Design review of a minibinder against a bacterial SRPBCC domain-containing protein

The target was a bacterial SRPBCC domain-containing protein, or possibly one domain of it, with this sequence: MKNSHRNSALKIVRKFDVAPEKVFDAFTKPEAMRVWWTSDTEFDIDLKVGGQWTITREENDMTLTMTGEYLEVDPPHRLKYTIAMPQFSPNSDVIMIDIKPDRKGCVVTFVQTGKDIAAELHELPEGAVSESEKGWQQGFDLMAAAWKNKQE

The starting design was a helical minibinder of 92 residues: SRKQRKKNVLEFAKYAVSGMIEMLEKGKSLKDVEDYVTIMWLSFIYGRVQVQFKEDPLIKKALDLIGAEPDDKEELLKQAKEVKKLLEKELS

Modelled complex:
Amino acid sequence: MKNSHRNSALKIVRKFDVAPEKVFDAFTKPEAMRVWWTSDTEFDIDLKVGGQWTITREENDMTLTMTGEYLEVDPPHRLKYTIAMPQFSPNSDVIMIDIKPDRKGCVVTFVQTGKDIAAELHELPEGAVSESEKGWQQGFDLMAAAWKNKQE
Amino acid sequence: SRKQRKKNVLEFAKYAVSGMIEMLEKGKSLKDVEDYVTIMWLSFIYGRVQVQFKEDPLIKKALDLIGAEPDDKEELLKQAKEVKKLLEKELS
Repeated sequence: MKNSHRNSALKIVRKFDVAPEKVFDAFTKPEAMRVWWTSDTEFDIDLKVGGQWTITREENDMTLTMTGEYLEVDPPHRLKYTIAMPQFSPNSDVIMIDIKPDRKGCVVTFVQTGKDIAAELHELPEGAVSESEKGWQQGFDLMAAAWKNKQE
Repeated sequence: SRKQRKKNVLEFAKYAVSGMIEMLEKGKSLKDVEDYVTIMWLSFIYGRVQVQFKEDPLIKKALDLIGAEPDDKEELLKQAKEVKKLLEKELS
């Protein structure tokens, strides 16, 4: 059933030249989230342990939905939440984000675990980058670009 | 339900392929099309769909088109229109 060499979790480590608070806000505050989600994305965020979050995007006749529940909220250093796209999968994955100060900036460790990401990684050809990683890395790049253009 | 999720996947595929057609007809480059299909919403949906429904021949055909690294705009447009027609028939 399981092979002995499969990766079961997506891990991304990024370094940024902004304080930890900026990264935490980019994952939790709608105004900062709009930087790296499409401009037509709507956000409904109840940022507390047990709170629900939902983001939606209208595209033609289709409403795209991503949703979950906060499991840990420890600003500005730690966020943990579930993530699901119930239109496409019955499963939820878990996102863990750890943000540590590093000189004048921070180092962000992003980990996604769960049934969907494990299956995605298991099917991944050797040397390929998963679609999930492409999405998260694009988000991180957009954050970095936006922060580079700002003073402070 | 799995039946509704499959319908949602077919509708997503139609949405993505329609966007590709629109861009190609407006004279956008192949790189512009690749950038469109890798935007965050499409990348996350693509990742889920390719695992959940990979054995469905129409879904697989659509995902292979969306995830392709094409080198021929005219052939891509032809294939996208063919796939869109199949998706419309399946959803009708």

The site on the target had a nonpolar center formed by W37, L64, M66, M85, F88 and W136, bordered by polar and charged residues including R57, E59, D116, E120, E123, E131 and Q138. The binder laid helix 3 across this center, while helix 1 met the target's Q87 to P90 loop and the region around E59. All structures and binding outcomes described here were computed, and none was measured.

The first design carried W41Q in binder helix 3, and its predicted affinity was essentially unaltered. The tryptophan had rested against target W37, M85 and the strand residues I55 to R57 and L64 to M66, with a hydrogen bond to target T41. Glutamine kept the W37 contact and hydrogen-bonded to R57. The contacts did not explain why losing so much packing cost so little.

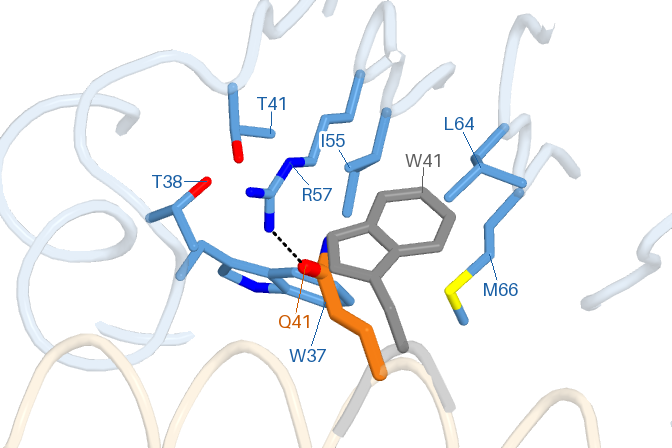
W41Q near target W37, R57, L64 and M66, with the old side chain in gray, the new one in orange and target residues in blue. Throughout, dashed lines are the polar contacts of just the one model drawn; the discussion ignores those that don't recur across predictions.

With F44D adopted instead, the target was expected to be held about as tightly as by the starting design. The phenylalanine, on helix 3, had sat among target W37, M66, S132, G135 and W136. Aspartate hydrogen-bonded to target Q112 but lay near the like charge of D93. The new bond may have offset part of an otherwise unpromising exchange.

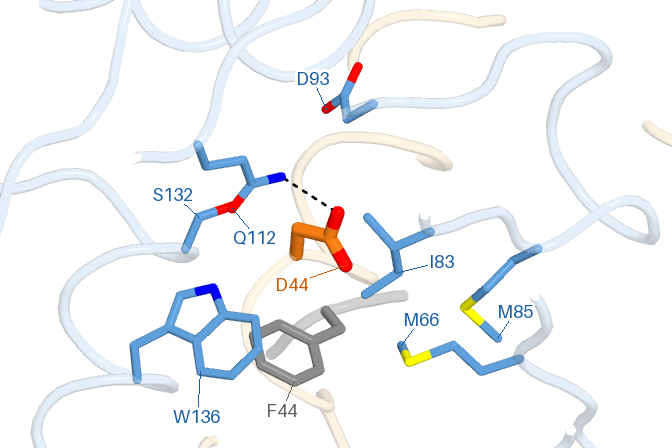
F44D with target M66, D93, Q112, S132 and W136.

As for R5L in helix 1, the binder ended up with much the same predicted binding. Arginine had stretched along the target loop from Q87 to P90, whereas leucine reached only Q87 and F88. The extra reach and positive charge appeared dispensable.

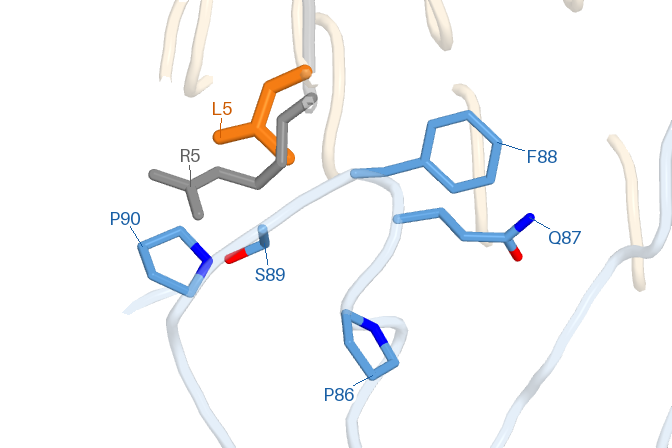
R5L beside the target loop from P86 to P90.

Swapped into the starting design, I45G did not appreciably alter modelled binding. Isoleucine in helix 3 had fitted against target L64, M85 and F88, and glycine only grazed the last two. A hydrogen bond appeared between the backbone of binder I39 and target Q138, but binder W41 lost its bond to target T41, so the tolerance had no clear explanation.

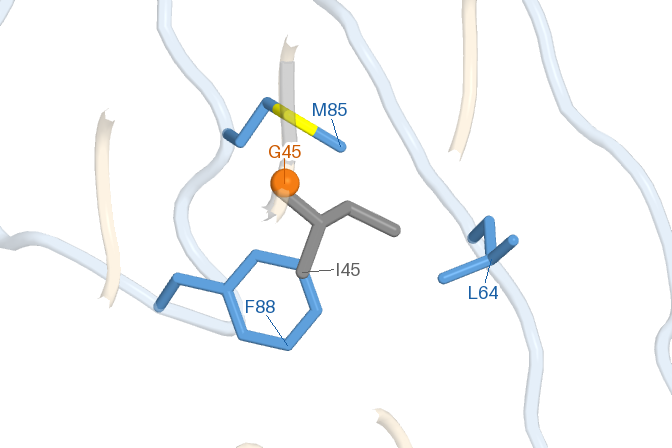
I45G with target L64, M85 and F88.

W41T left the design an equally good binder by prediction. The small threonine gave up the tryptophan's broad contact with the target strands and merely brushed target W37. As with glutamine, the extent of the lost contact was a poor guide to the outcome. The starting design remained the best so far.

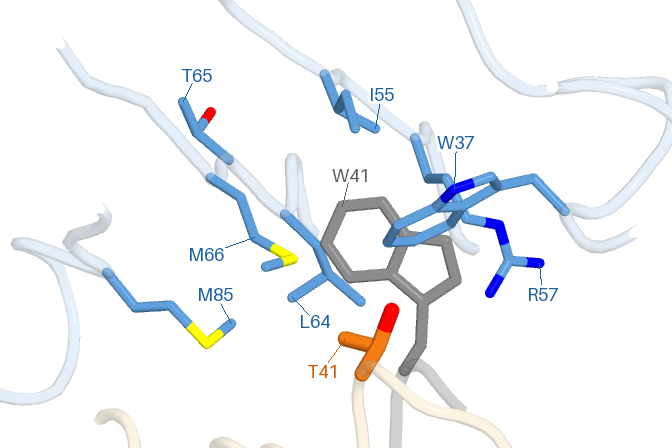
W41T with target W37, I55, R57, L64 and M66.

Between Y15L and the starting design, the predicted advantage went to the variant. Tyrosine in helix 1 had hydrogen-bonded to target R57 and leaned on E59. Leucine gave up that bond and lay against both E59 and N60, suggesting that a more compact side chain suited this edge of the site. Y15L was carried forward.

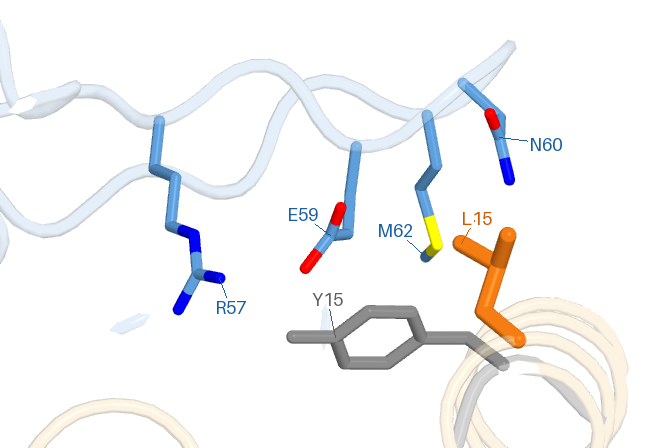
Y15L with target R57, E59, N60 and M62.

On that background, the computed affinity for F44M was about unchanged. Methionine kept the ring's contacts with target W37, M66, G135 and W136 and lost those with M85 and S132. Target M85 also parted from binder W41 and met binder R48. A flexible nonpolar chain seemed an adequate substitute, but it was not kept.

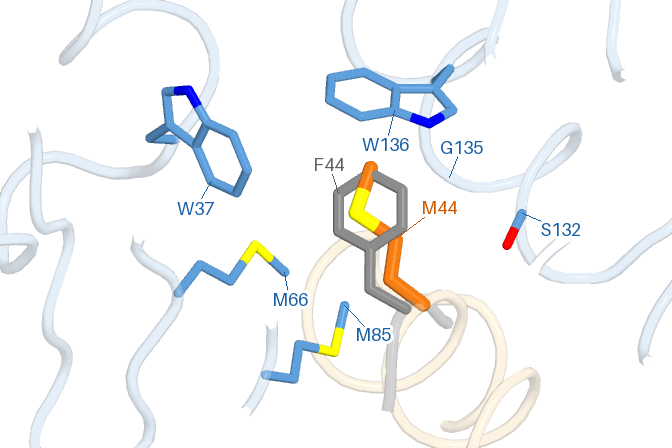
F44M with target W37, M66, M85, S132 and W136.

Had Q52A been adopted, the target would have been held about equally tightly, according to the prediction. In the best design so far, this helix 3 glutamine only skimmed target F88 to N91 and D116. Alanine made no lasting contact, and there was probably little to lose.

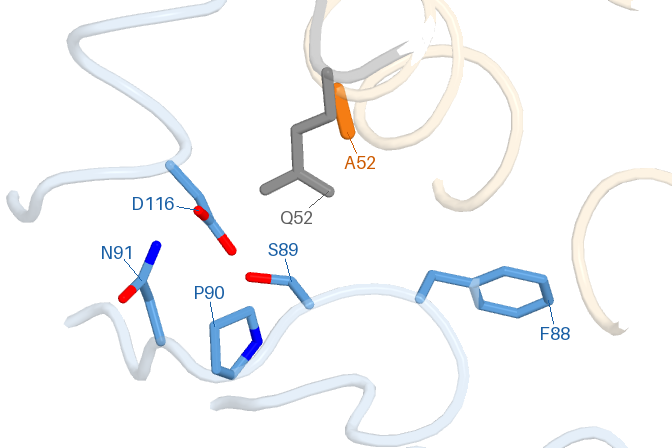
Q52A with target F88, S89, P90, N91 and D116.

As for V49K, predicted binding ended up far worse. Valine in helix 3 had packed against target F88, while lysine lay against E120 and S132 and the binder shifted its pose. Binder M40 came away from target W36 and G135, and binder N8 lost its packing against target Q87. A long, charged side chain probably could not settle into the valine's nonpolar place, and the acidic residues nearby did not appear to make up for it.

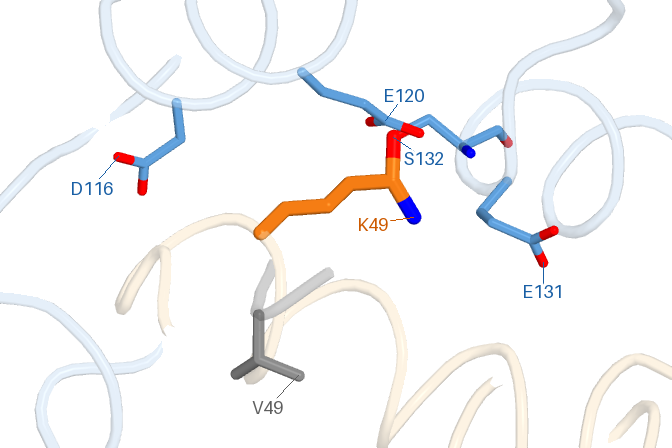
V49K, with the old binder laid onto the new pose, near target D116, E120, E131 and S132.

Introduced into the best design so far, I39T made no real difference to computed binding. This residue, in the loop before helix 3, had only glancing contact with target T38, R57 and Q138, and threonine retained a light touch on Q138. Binder R48 lost its salt bridge to target E120 and its hydrogen bond to S132 without evident cost.

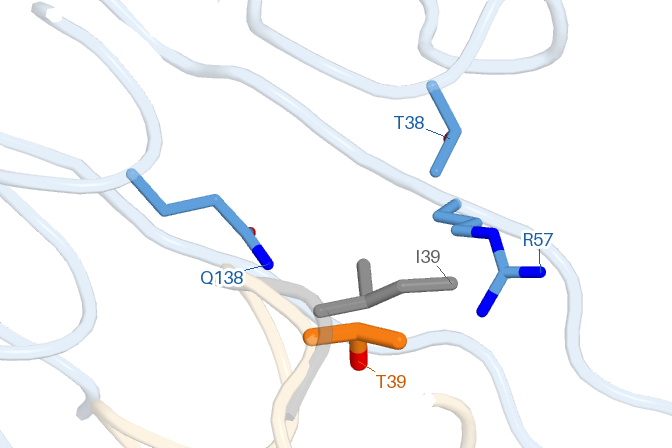
I39T with target T38, R57 and Q138.

W41P left the binder about as strong as before in the prediction. Proline contacted target W37, L64 and M66, a subset of the tryptophan's partners, and the backbone of binder M40 switched its hydrogen bond from target Q138 to R57. Proline is often tolerated in the first turn of a helix, which may have helped here.

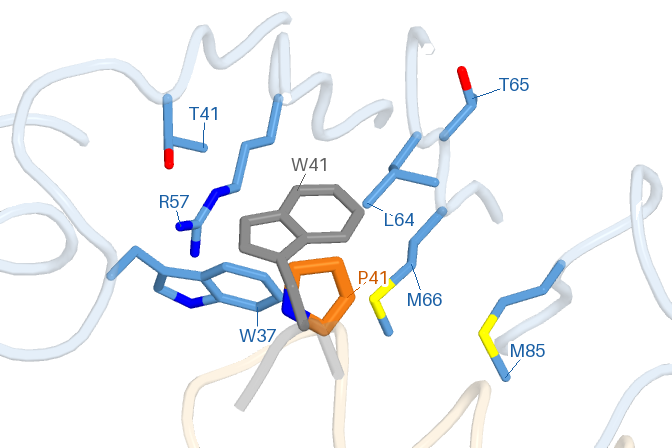
W41P with target W37, R57, L64 and M66.

E11K against the best design so far was a predicted tie. Glutamate and lysine on helix 1 both lay against target M62, and binder N8 gained contact with it too. Since reversing the charge had little effect, the contact probably relied on the hydrocarbon part of the side chain. Y15L was still the only change retained.

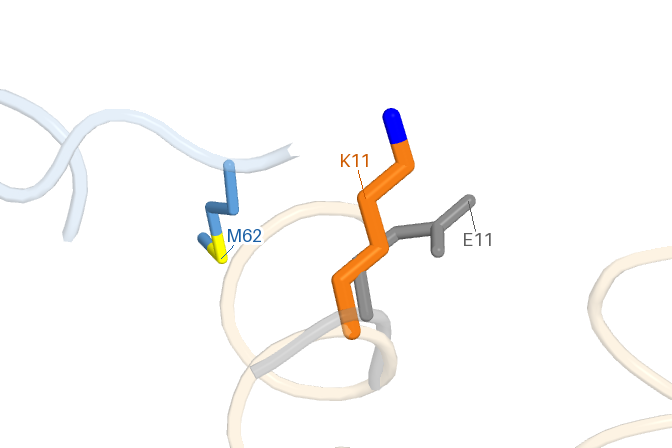
E11K beside target M62.

Predicted affinity for F44Q was improved. Glutamine packed against target M66 and W136, covering less than the ring had. In helix 2, binder T38 gained packing against target K134 and Q138, and the backbone of binder D35 hydrogen-bonded to Q138, while helix 1 lost some contacts. As aspartate and methionine had only tied, a neutral polar group with enough reach may have mattered, though the gain could also have come from helix 2. F44Q was carried forward.

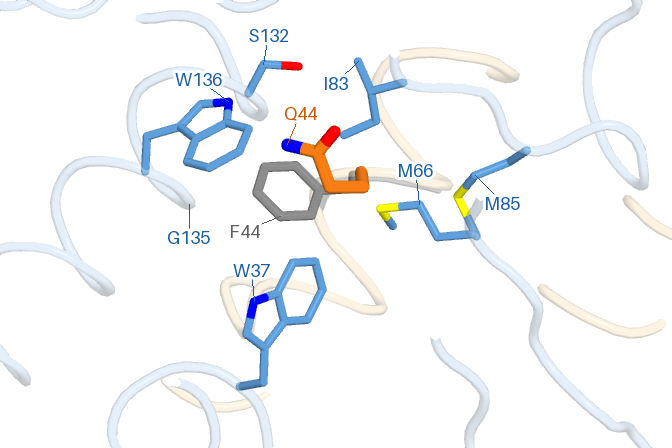
F44Q with target W37, M66, M85, S132 and W136.

With Y46H added to Y15L/F44Q, the target was expected to be held more tightly. Both rings on helix 3 rested on target E131, so the local contact did not explain the gain. Elsewhere, binder N8 regained packing on target Q87, binder L15 reached M62 and binder Y36 hydrogen-bonded to E59, while some helix 3 contacts were lost, including that of Q44 with target M66. The smaller ring may have let the binder settle differently. Y46H was kept.

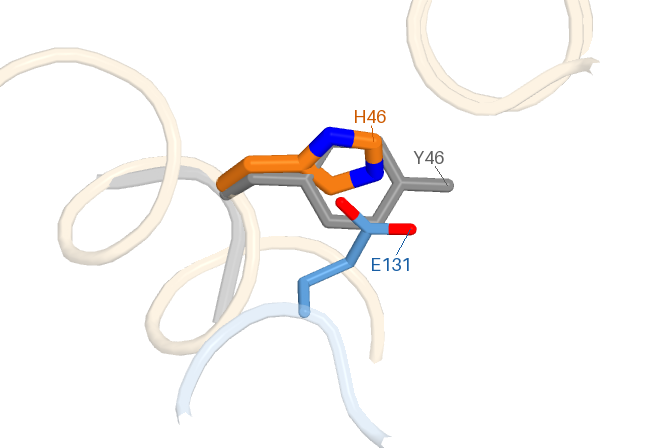
Y46H beside target E131.

As for F12M in helix 1, the binder ended up with worse predicted binding than Y15L/F44Q/Y46H. Phenylalanine had contacted target F88, and methionine touched M62 and L64 as well. However, the hydrogen bonds from binder Y36 to target E59 and from binder Q44 to target W136 disappeared. Those bonds, or the pairing of two aromatic rings, may have been worth more than the added contacts. F12 was retained.

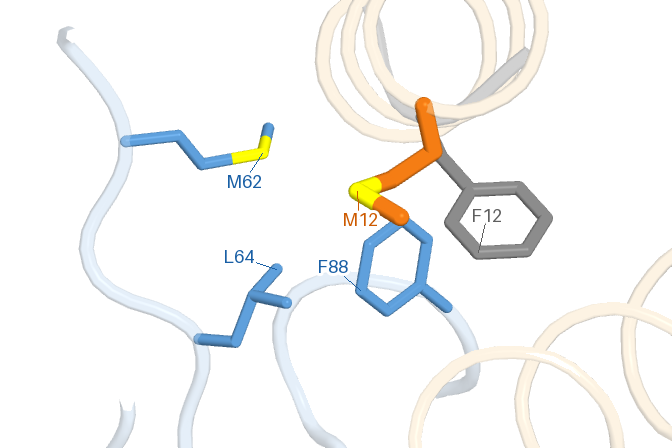
F12M with target M62, L64 and F88.

The best design overall was Y15L/F44Q/Y46H, which had a confidently modelled interface and was predicted to bind far better than the start: SRKQRKKNVLEFAKLAVSGMIEMLEKGKSLKDVEDYVTIMWLSQIHGRVQVQFKEDPLIKKALDLIGAEPDDKEELLKQAKEVKKLLEKELS

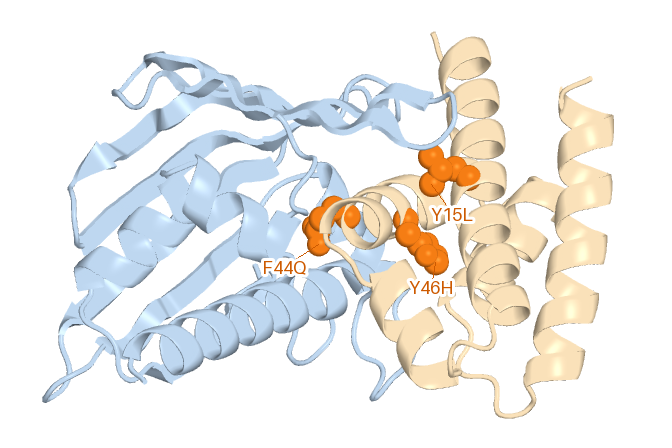
The whole final complex, with the target in pale blue, the binder in pale orange and the side chains of Y15L/F44Q/Y46H as orange spheres.

Against this target, the predictions favored nonpolar cover for target F88, with a small branched side chain at binder position 49 and an aromatic ring at 12. They preferred leucine to tyrosine at 15, near target E59 and M62, and histidine to tyrosine at 46, against target E131. At 44 they favored glutamine, which in the final model hydrogen-bonded to target W136 and the backbone of S132, so this largely nonpolar pocket also offered polar partners. That model also had backbone hydrogen bonds from binder D35 and I39 to target Q138, and salt bridges from binder R48 and K54 to target D116 and E123, although their worth was never isolated.

Binder position 41 accepted glutamine, threonine and proline despite the tryptophan's extensive contacts, and positions 5, 11, 39, 45 and 52 each tolerated the one change tried. These changes were made singly and before F44Q, so they may not combine freely. The predictions argued against methionine at 12 and, most strongly, against lysine in place of the valine at 49.